# Side-chain substitutions in an antibody Fv against RsbS

RsbS from Gammaproteobacteria is a negative regulator of sigma-B. The site considered here centred on a largely hydrophobic helical surface bordered by loops.

Target sequence: MEQAIPINRLKQALIVSFQVDLSLSLLATFEMTLLSRLSEEGIKGVLIDLSGLKTCGCDELMGLLALAKAVEMMGRHCVFVGLRPGLVMGMLDVGMDTSEMVSVASLEQGMELL

Starting Fv: VH: QVQLQESGAGLVKPSETLSLTCGVAGGSISNQLWSWIRQPPGKGLEWIGEILNKALLWYNPSLKSRVTISVDTSKSQFSLKLSSVTAADTAVYYCARLGYSRSRGQFVEYWGQGTLVTVSS VL: DIQMTQSPSILSASVGDRVTITCRASQSIDRWLAWYQQKPGKAPTLVIYDATKLQSGVPSRFSGTESGTEFTLTISSLQPDDFATYYCQQGDDEPITFGQGTKLEIK

The two are predicted to dock like this:
């Protein structure tokens, strides 16, 4: 039985914190839940807090990118919070184009971008 | 073989902005971690911050309100600006390329030669 | 911030000696530790990364060990070119931090 990732709402944002090792199955279940929450009135974007995530496998990094893209395709902003240099280098290793990524150091800064 | 060369004014007045540029030769500037590290005379090393591409930035919290690091891909250069300097900012400034291991461990792979910047009236 | 503490601050030795410099991290940093050599008026140069891996072009007399939060740099037979200041550096978490240095000088 997999552990659910909580989605918290603060004003115009959905806030998600990944504080455990990330798995593809966890991401797939979570994506459905997150995308359904984007239709809530007044939601402008998602803050994905990665400050607690130090390492991530290649497939899991691809899953995070796909999730961020899905949020953007729904017409909402997706901002990463606390993204470490090593994770970004891992994303580049899997062929991600990071040139358009939006990342900030804190949730407070992320709220300001929405 | 990657070669790094710092340039900029060696003397800066207090309260003004320190500005340095690092020229990168022998390798791509894109998709690499570029860093500034400083060493006050007779003292140890301090990481100032690093940049990946144009917009992914990490700054030392002790300096982050005063630091700007940027990349100019067309000139194969990256830059440091440090605002509101005092005598405490007098140091040898190194540009650097960082290496990494397993998407985490960071180390300094290549160092520039270093340039002394003195903050003095 | 992760503090890196080196010992000794100054180490006097003769050519041919086996010398060991110690670096201790204030918390676990896995193996993400590097060692640098710096000669007066010059930039540091990488000696060891990932605690034990020798950088290309570095003589095999240099080696590194890790044990918990304690790391060592060993020079098995000191050469004239090895008298310098040595710094350790953790690369596990930002801000990246360095030890205060160990000056290795002629006895």
């Amino acid at each position: 039985m997999e552990q659910a990732i909580p989605i918290n709402r603060l004003k115009q944002a959905l806030i998600v914190s990944f504080q455990v090792d990330l798995s593809l199955s966890l991401l797939a279940t979570f994506e459905m839940t997150l995308l359904s929450r984007l239709s809530e009135e007044g939601i402008k974007g998602v803050l994905i807090d990665l400050s607690g995530l130090k390492t991530c496998g290649c497939d899991e990094l691809m899953g995070l990118l796909a999730l961020a893209k899905a949020v953007e395709m729904m017409g909402r902003h997706c901002v990463f919070v606390g993204l470490r240099p090593g994770l970004v280098m891992g994303m580049l290793d899997v062929g991600m184009d990071t040139s358009e990524m939006v990342s900030v150091a804190s949730l407070e800064q992320g709220m300001e971008l929405l | 073989q990657v070669q790094l060369q710092e340039s900029g004014a060696g003397l800066v007045k207090p309260s003004e902005t320190l500005s340095l540029t690092c020229g990168v030769a022998g390798g791509s500037i894109s998709n690499q971690l570029w860093s500034w590290i400083r060493q006050p005379p007779g003292k140890g090393l301090e990481w100032i911050g690093e940049i990946l591409n144009k917009a992914l930035l990490w700054y030392n919290p002790s300096l982050k309100s005063r630091v700007t690091i940027s990349v100019d891909t067309s000139k194969s250069q990256f830059s440091l600006k440090l605002s509101s300097v005092t005598a405490a900012d007098t140091a040898v400034y190194y540009c650097a390329r960082l290496g990494y291991s397993r998407s985490r461990g960071q180390f300094v792979e290549y160092w520039g030669q270093g340039t002394l910047v003195t903050v003095s009236s | 911030d992760i503090q890196m503490t080196q010992s000794p601050s100054i180490l006097s030795a003769s050519v041919g000696d086996r010398v060991t410099i110690t670096c201790r991290a204030s918390q676990s940093i896995d193996r993400w530790l590097a060692w640098y050599q710096q000669k007066p008026g010059k930039a540091p140069t990488l000696v060891i990364y990932d605690a034990t891996k020798l950088q290309s072009g570095v003589p095999s007399r240099f080696s590194g060990t890790e044990s918990g939060t304690e790391f060592t740099l060993t020079i098995s037979s000191l050469q004239p070119d090895d008298f310098a200041t040595y710094y350790c550096q953790q690369g596990d978490d930002e801000p990246i931090t360095f030890g205060q240095g160990t000056k290795l000088e002629i006895k």

All structures and outcomes below were predicted by computation, and none was measured experimentally. HC and LC mark the antibody's heavy and light chains, and numbering is sequential along each chain.

In the starting model, HC L33, L52, L56 and W58 gathered around target P85, V88, M89 and L92. HC Y100 hydrogen-bonded to target D93, while LC D93 and E94 formed salt bridges with target R84. Each variant was built on and compared with the best design so far, called the incumbent.

## 1. HC S103Y

HC S103Y, in CDR-H3, ranked level with the starting design. Serine had only grazed the target, whereas tyrosine lay against target L61 and G90 and made a backbone hydrogen bond to L87. The added contacts brought no advantage.

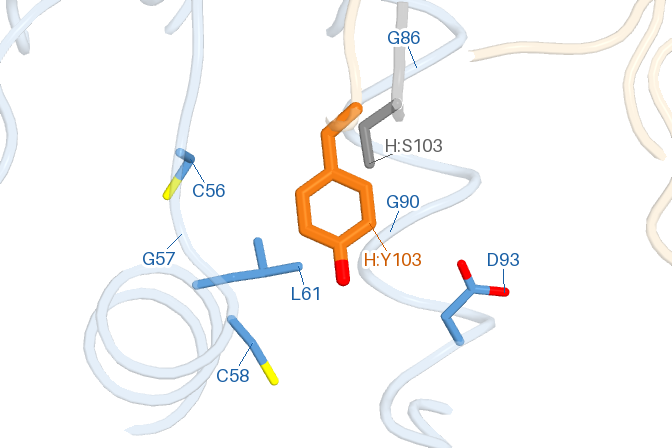
HC S103Y near target L61, G86 and G90, with the old side chain gray, the new one orange and target residues blue. Dashes in these pictures mark polar contacts in a single prediction; the description keeps to bonds found in a majority of the models.

## 2. HC L33N

The CDR-H1 substitution HC L33N ranked lower and was dropped. Leucine had covered target P85 and M89, but asparagine scarcely reached P85. A polar amide was probably a poor partner for these nonpolar side chains.

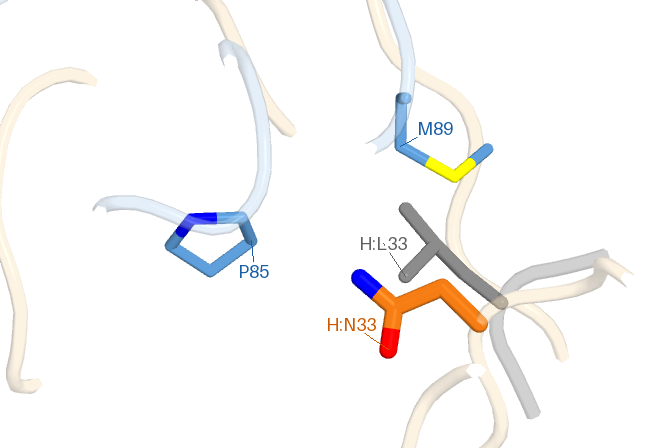
HC L33N beside target P85 and M89.

## 3. HC L56T

HC L56T, in CDR-H2, left the ranking about the same and was not kept. The pose shifted, and leucine's packing against target V88 gave way to hydrogen bonds between the threonine backbone and target S103. HC R104 also left target T55. Gains and losses may have cancelled.

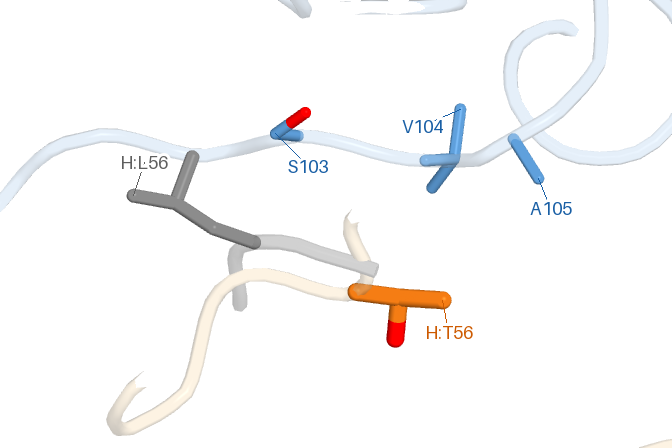
HC L56T near target S103, V104 and A105, with the old binder laid onto the new pose.

## 4. HC S103N

With HC S103N, the variant ranked alongside the starting design. Asparagine replaced serine's glancing contacts with a backbone hydrogen bond to target L87, which, as with tyrosine, gave no evident benefit.

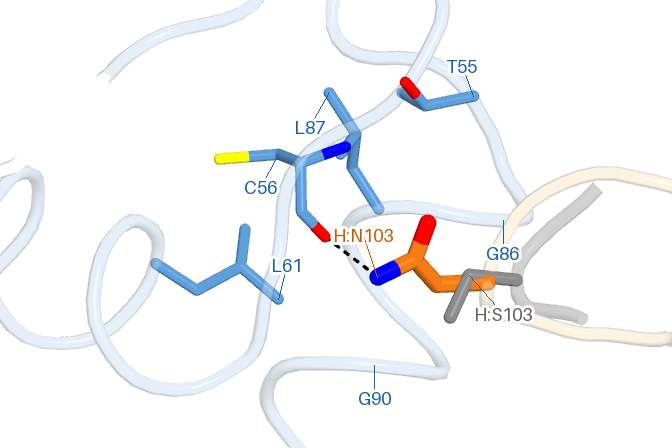
HC S103N near target G86, L87 and G90.

## 5. HC R104Q

HC R104Q made no appreciable difference to the ranking, so the starting design remained the incumbent. This CDR-H3 arginine had held a positive charge close to target K54. Glutamine lost that contact and still rested on target T55, suggesting that any repulsion had cost little.

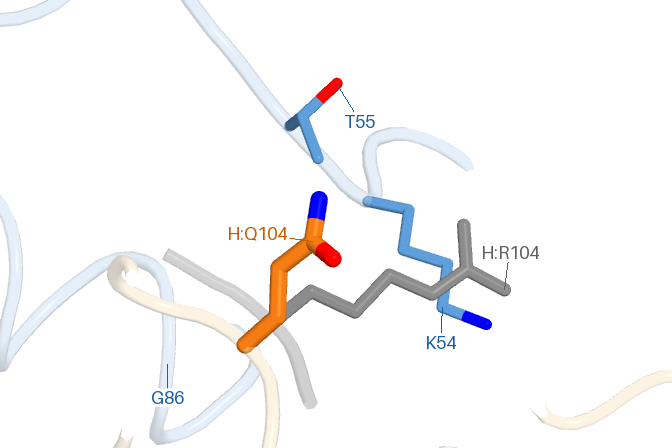
HC R104Q beside target K54, T55 and G86.

## 6. HC L56I

HC L56I ranked higher and became the incumbent. Leucine had contacted target V88, whereas isoleucine also reached target M101 and S103. On either side, HC A55 and L57 gained backbone hydrogen bonds to target S103. Separately, HC S103 bonded to target D93, although some packing on target P85 and T55 was lost.

Isoleucine branches at its beta carbon and favors an extended backbone, which may have aligned CDR-H2 with the target loop. Threonine branches likewise but had not helped, so hydrophobic bulk probably mattered too.

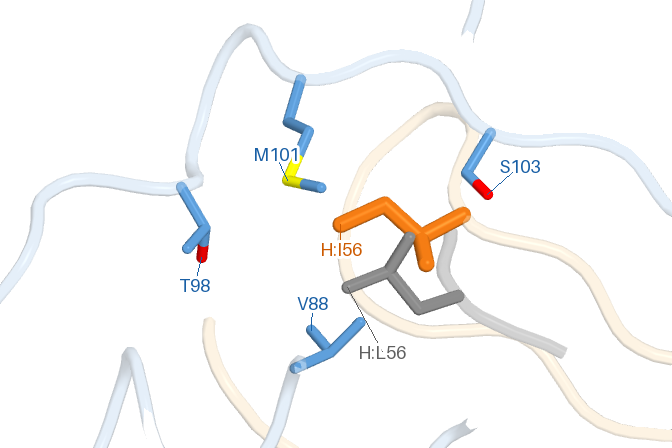
HC L56I among target V88, T98, M101 and S103.

## 7. HC S103A

HC S103A ranked about even with the new incumbent and was set aside. Serine had touched target M89 and hydrogen-bonded to D93, while alanine held no stable contact. Those interactions appeared dispensable.

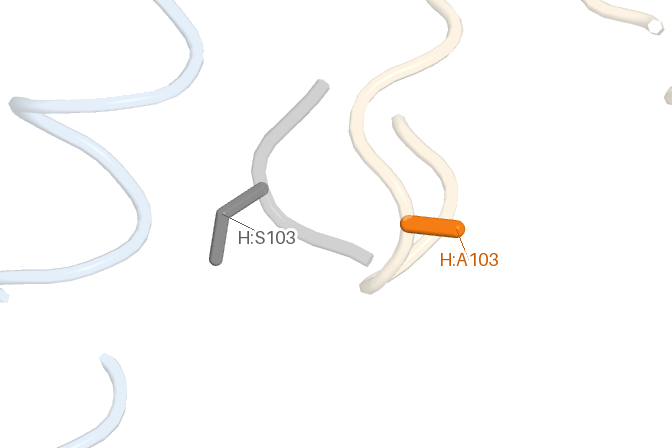
HC S103A, with the old binder laid onto the new pose and no target residue close enough to draw.

## 8. HC W58M

The variant carrying HC W58M ranked lower and was discarded. In CDR-H2, tryptophan had hydrogen-bonded to the backbone of target L83 and lain across R84, P85 and V88. Methionine retained only P85. HC I56 picked up target R84 and P85, but HC L33, L52 and N53 each lost a contact. A flexible thioether apparently could not replace the broad indole ring and its hydrogen-bond donor.

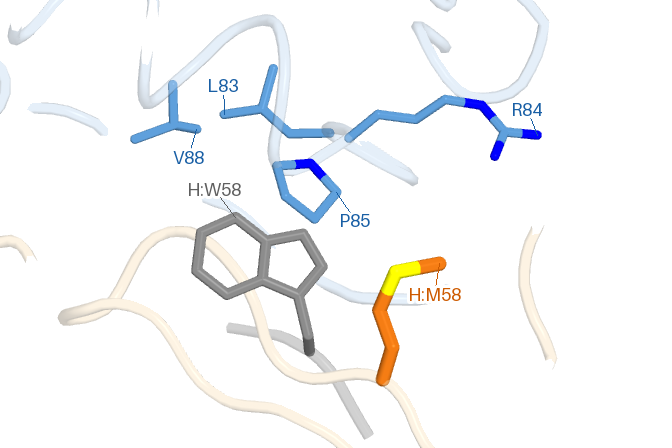
HC W58M beside target L83, R84, P85 and V88.

## 9. HC Y100V

The ranking held steady with HC Y100V, in CDR-H3, and tyrosine was retained. Valine preserved the packing against target M89 but lacked the hydroxyl to bond with D93. HC N53 and S103 also lost hydrogen bonds. A salt bridge from LC E94 to target R84, and HC L33 contact with target P85, may have compensated.

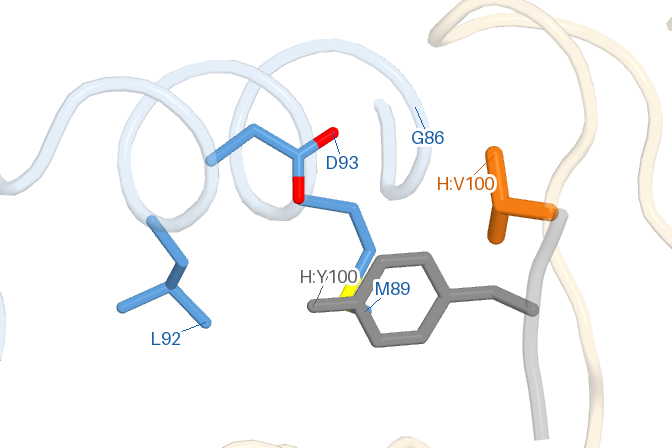
HC Y100V near target M89, L92 and D93.

## 10. HC L52V

HC L52V, in CDR-H2, ranked higher and was carried forward with HC L56I. Valine met target V88 and L92 just as leucine had, while HC L33 lost its packing against target M89. The shorter side chain may have fitted more comfortably, but the contacts did not explain the gain.

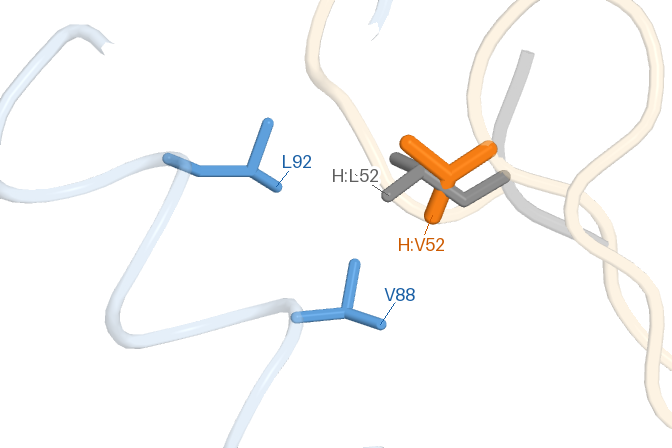
HC L52V beside target V88 and L92.

## 11. HC N53D

HC N53D ranked far lower and was rejected. This CDR-H2 asparagine had hydrogen-bonded to target T98 and rested against S99, whereas aspartate only brushed L92 and T98. The salt bridge from HC K54 to target E100 disappeared, as did some packing by HC V52 and I56. Aspartate has nearly the same shape as asparagine, so the likely causes were the missing amide donor and a new negative charge near the acidic target E100.

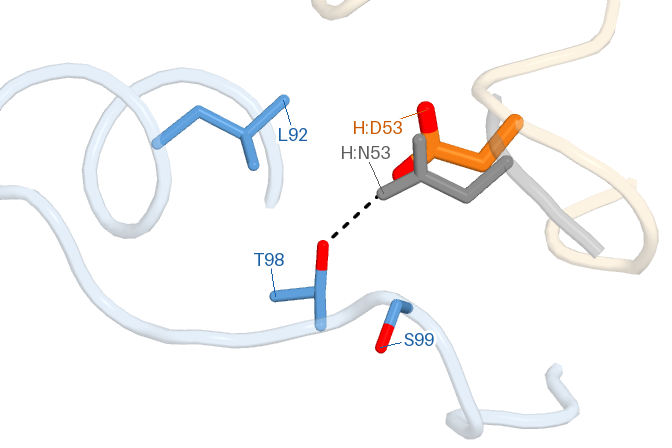
HC N53D near target L92, T98 and S99.

## 12. HC L33F

With HC L33F, the variant ranked higher and replaced the incumbent. Leucine by then only skimmed target M89 and L92. Phenylalanine packed across target P85, V88 and M89, although HC V52 lost touch with target L92. Together with the asparagine result, this suggested that the position rewarded a large nonpolar surface against the helix.

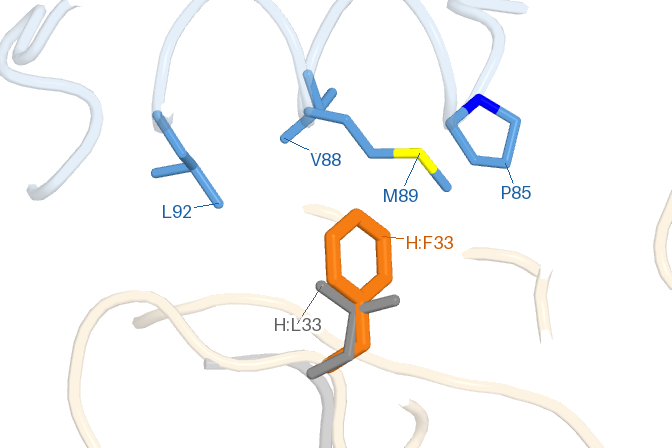
HC L33F beside target P85, V88, M89 and L92.

## 13. HC V52S

HC V52S ranked lower, so valine stayed. Valine had leaned on target V88, but serine found no lasting partner, and new contacts by HC F33 and R104 did not make up the difference. Across leucine, valine and serine, the position seemed to prefer a compact side chain that was still hydrophobic.

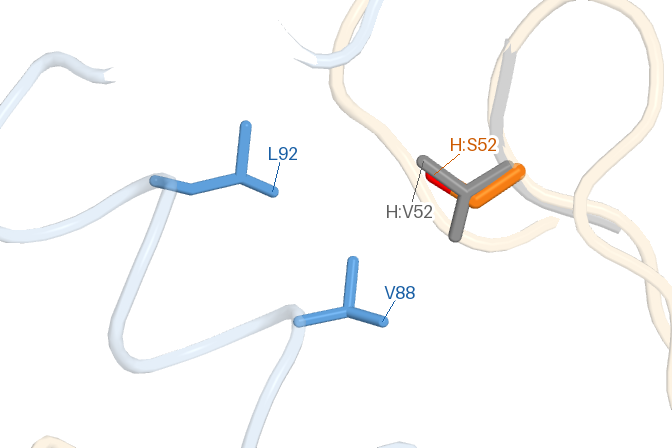
HC V52S near target V88 and L92.

## 14. HC N53L

The substitution HC N53L ranked far lower and was not adopted. Leucine touched target T98 but lost asparagine's hydrogen bond to it and the contact with S99. HC N31 and V52 also came away from the helix. Since charged and nonpolar replacements of similar size both fared badly, the neutral amide was probably what mattered.

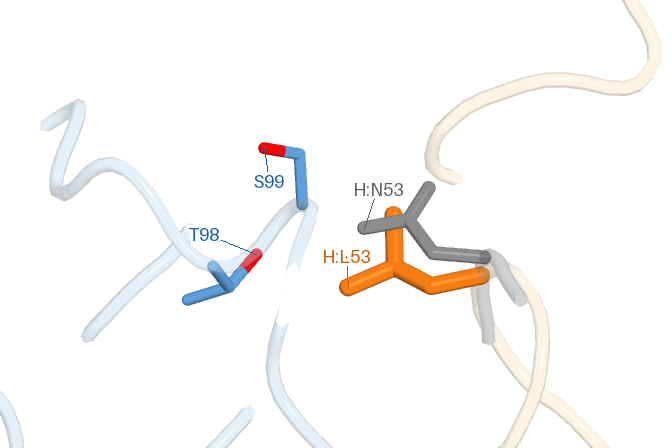
HC N53L beside target T98 and S99.

## 15. HC L57I

HC L57I ranked on a par with the incumbent, which stood. Both residues made the same hydrogen bond from the CDR-H2 backbone to that of target S103. A contact through main-chain atoms plausibly depended little on the choice between these isomers.

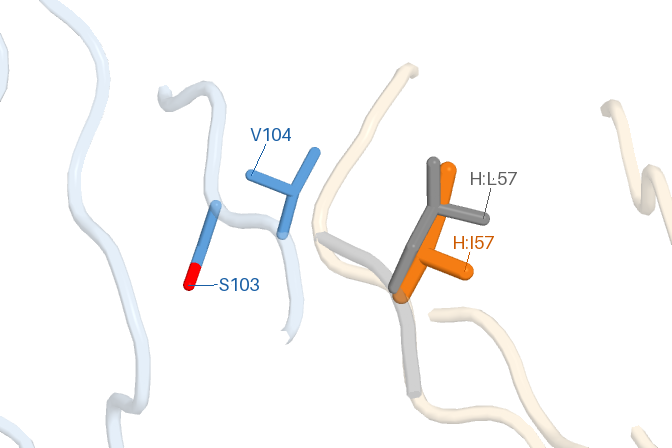
HC L57I near target S103 and V104.

## 16. HC S103L

No clear change in rank followed HC S103L, and serine was kept. Leucine traded the hydrogen bond to target D93 for packing against M89 and G90. The position had thus tolerated small, polar, aliphatic and aromatic replacements without rewarding any.

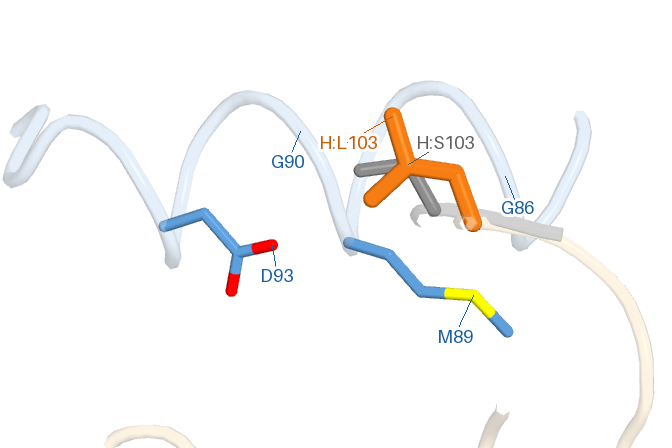
HC S103L near target M89, G90 and D93.

## 17. HC Y59F

HC Y59F ranked much the same as the incumbent and was not carried forward. At this CDR-H2 position either ring made only marginal contact with target Q109, so the hydroxyl probably contributed little.

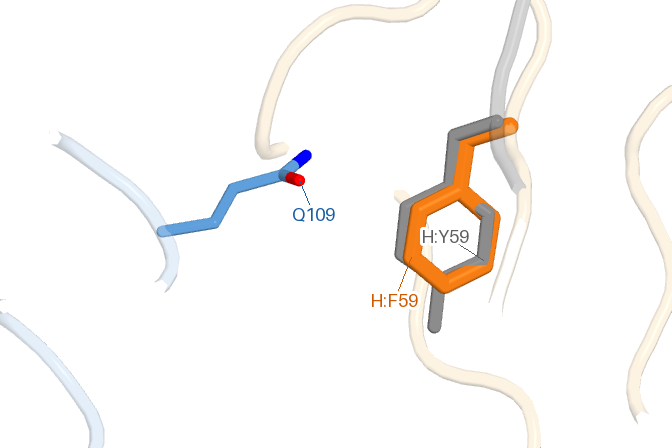
HC Y59F beside target Q109.

## The resulting design

The best design combined HC L33F, L52V and L56I. It ranked far higher than the start, and its interface was predicted with confidence.

Final Fv: VH: QVQLQESGAGLVKPSETLSLTCGVAGGSISNQFWSWIRQPPGKGLEWIGEIVNKAILWYNPSLKSRVTISVDTSKSQFSLKLSSVTAADTAVYYCARLGYSRSRGQFVEYWGQGTLVTVSS VL: DIQMTQSPSILSASVGDRVTITCRASQSIDRWLAWYQQKPGKAPTLVIYDATKLQSGVPSRFSGTESGTEFTLTISSLQPDDFATYYCQQGDDEPITFGQGTKLEIK

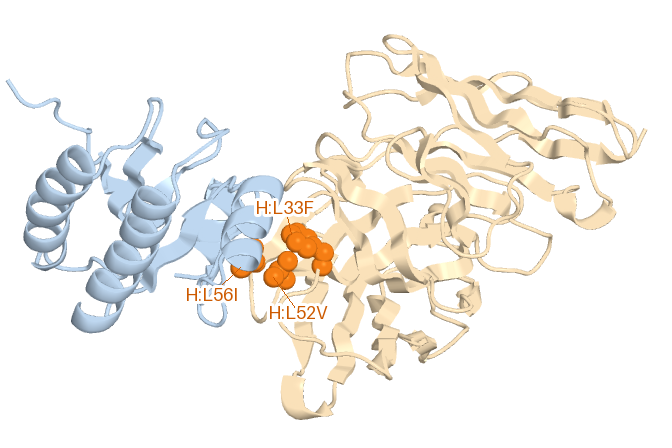
The whole final complex, with the target pale blue, the binder pale orange and side chains that differ from the start as orange spheres.

## What the predictions favored

Against RsbS, the predictions favored hydrophobic cover for target P85, V88 and M89, supplied mainly by CDR-H1 and CDR-H2. Each position had its own preferred shape: an aromatic ring at HC 33, a compact valine at HC 52, an isoleucine reaching target M101 at HC 56, and a tryptophan at HC 58 that also bonded to the backbone of target L83.

Along the adjoining loop, the favored contacts were polar. HC N53 hydrogen-bonded to target T98, HC K54 paired with target E100, and the backbones of HC A55 and L57 bonded to target S103.

The substitutions tried at HC 57, 59, 100, 103 and 104 mattered little, even when they added contacts. For predicted binding, the changes to avoid were small polar residues at HC 33 or 52, loss of the indole at HC 58 and, above all, replacement of the amide at HC 53.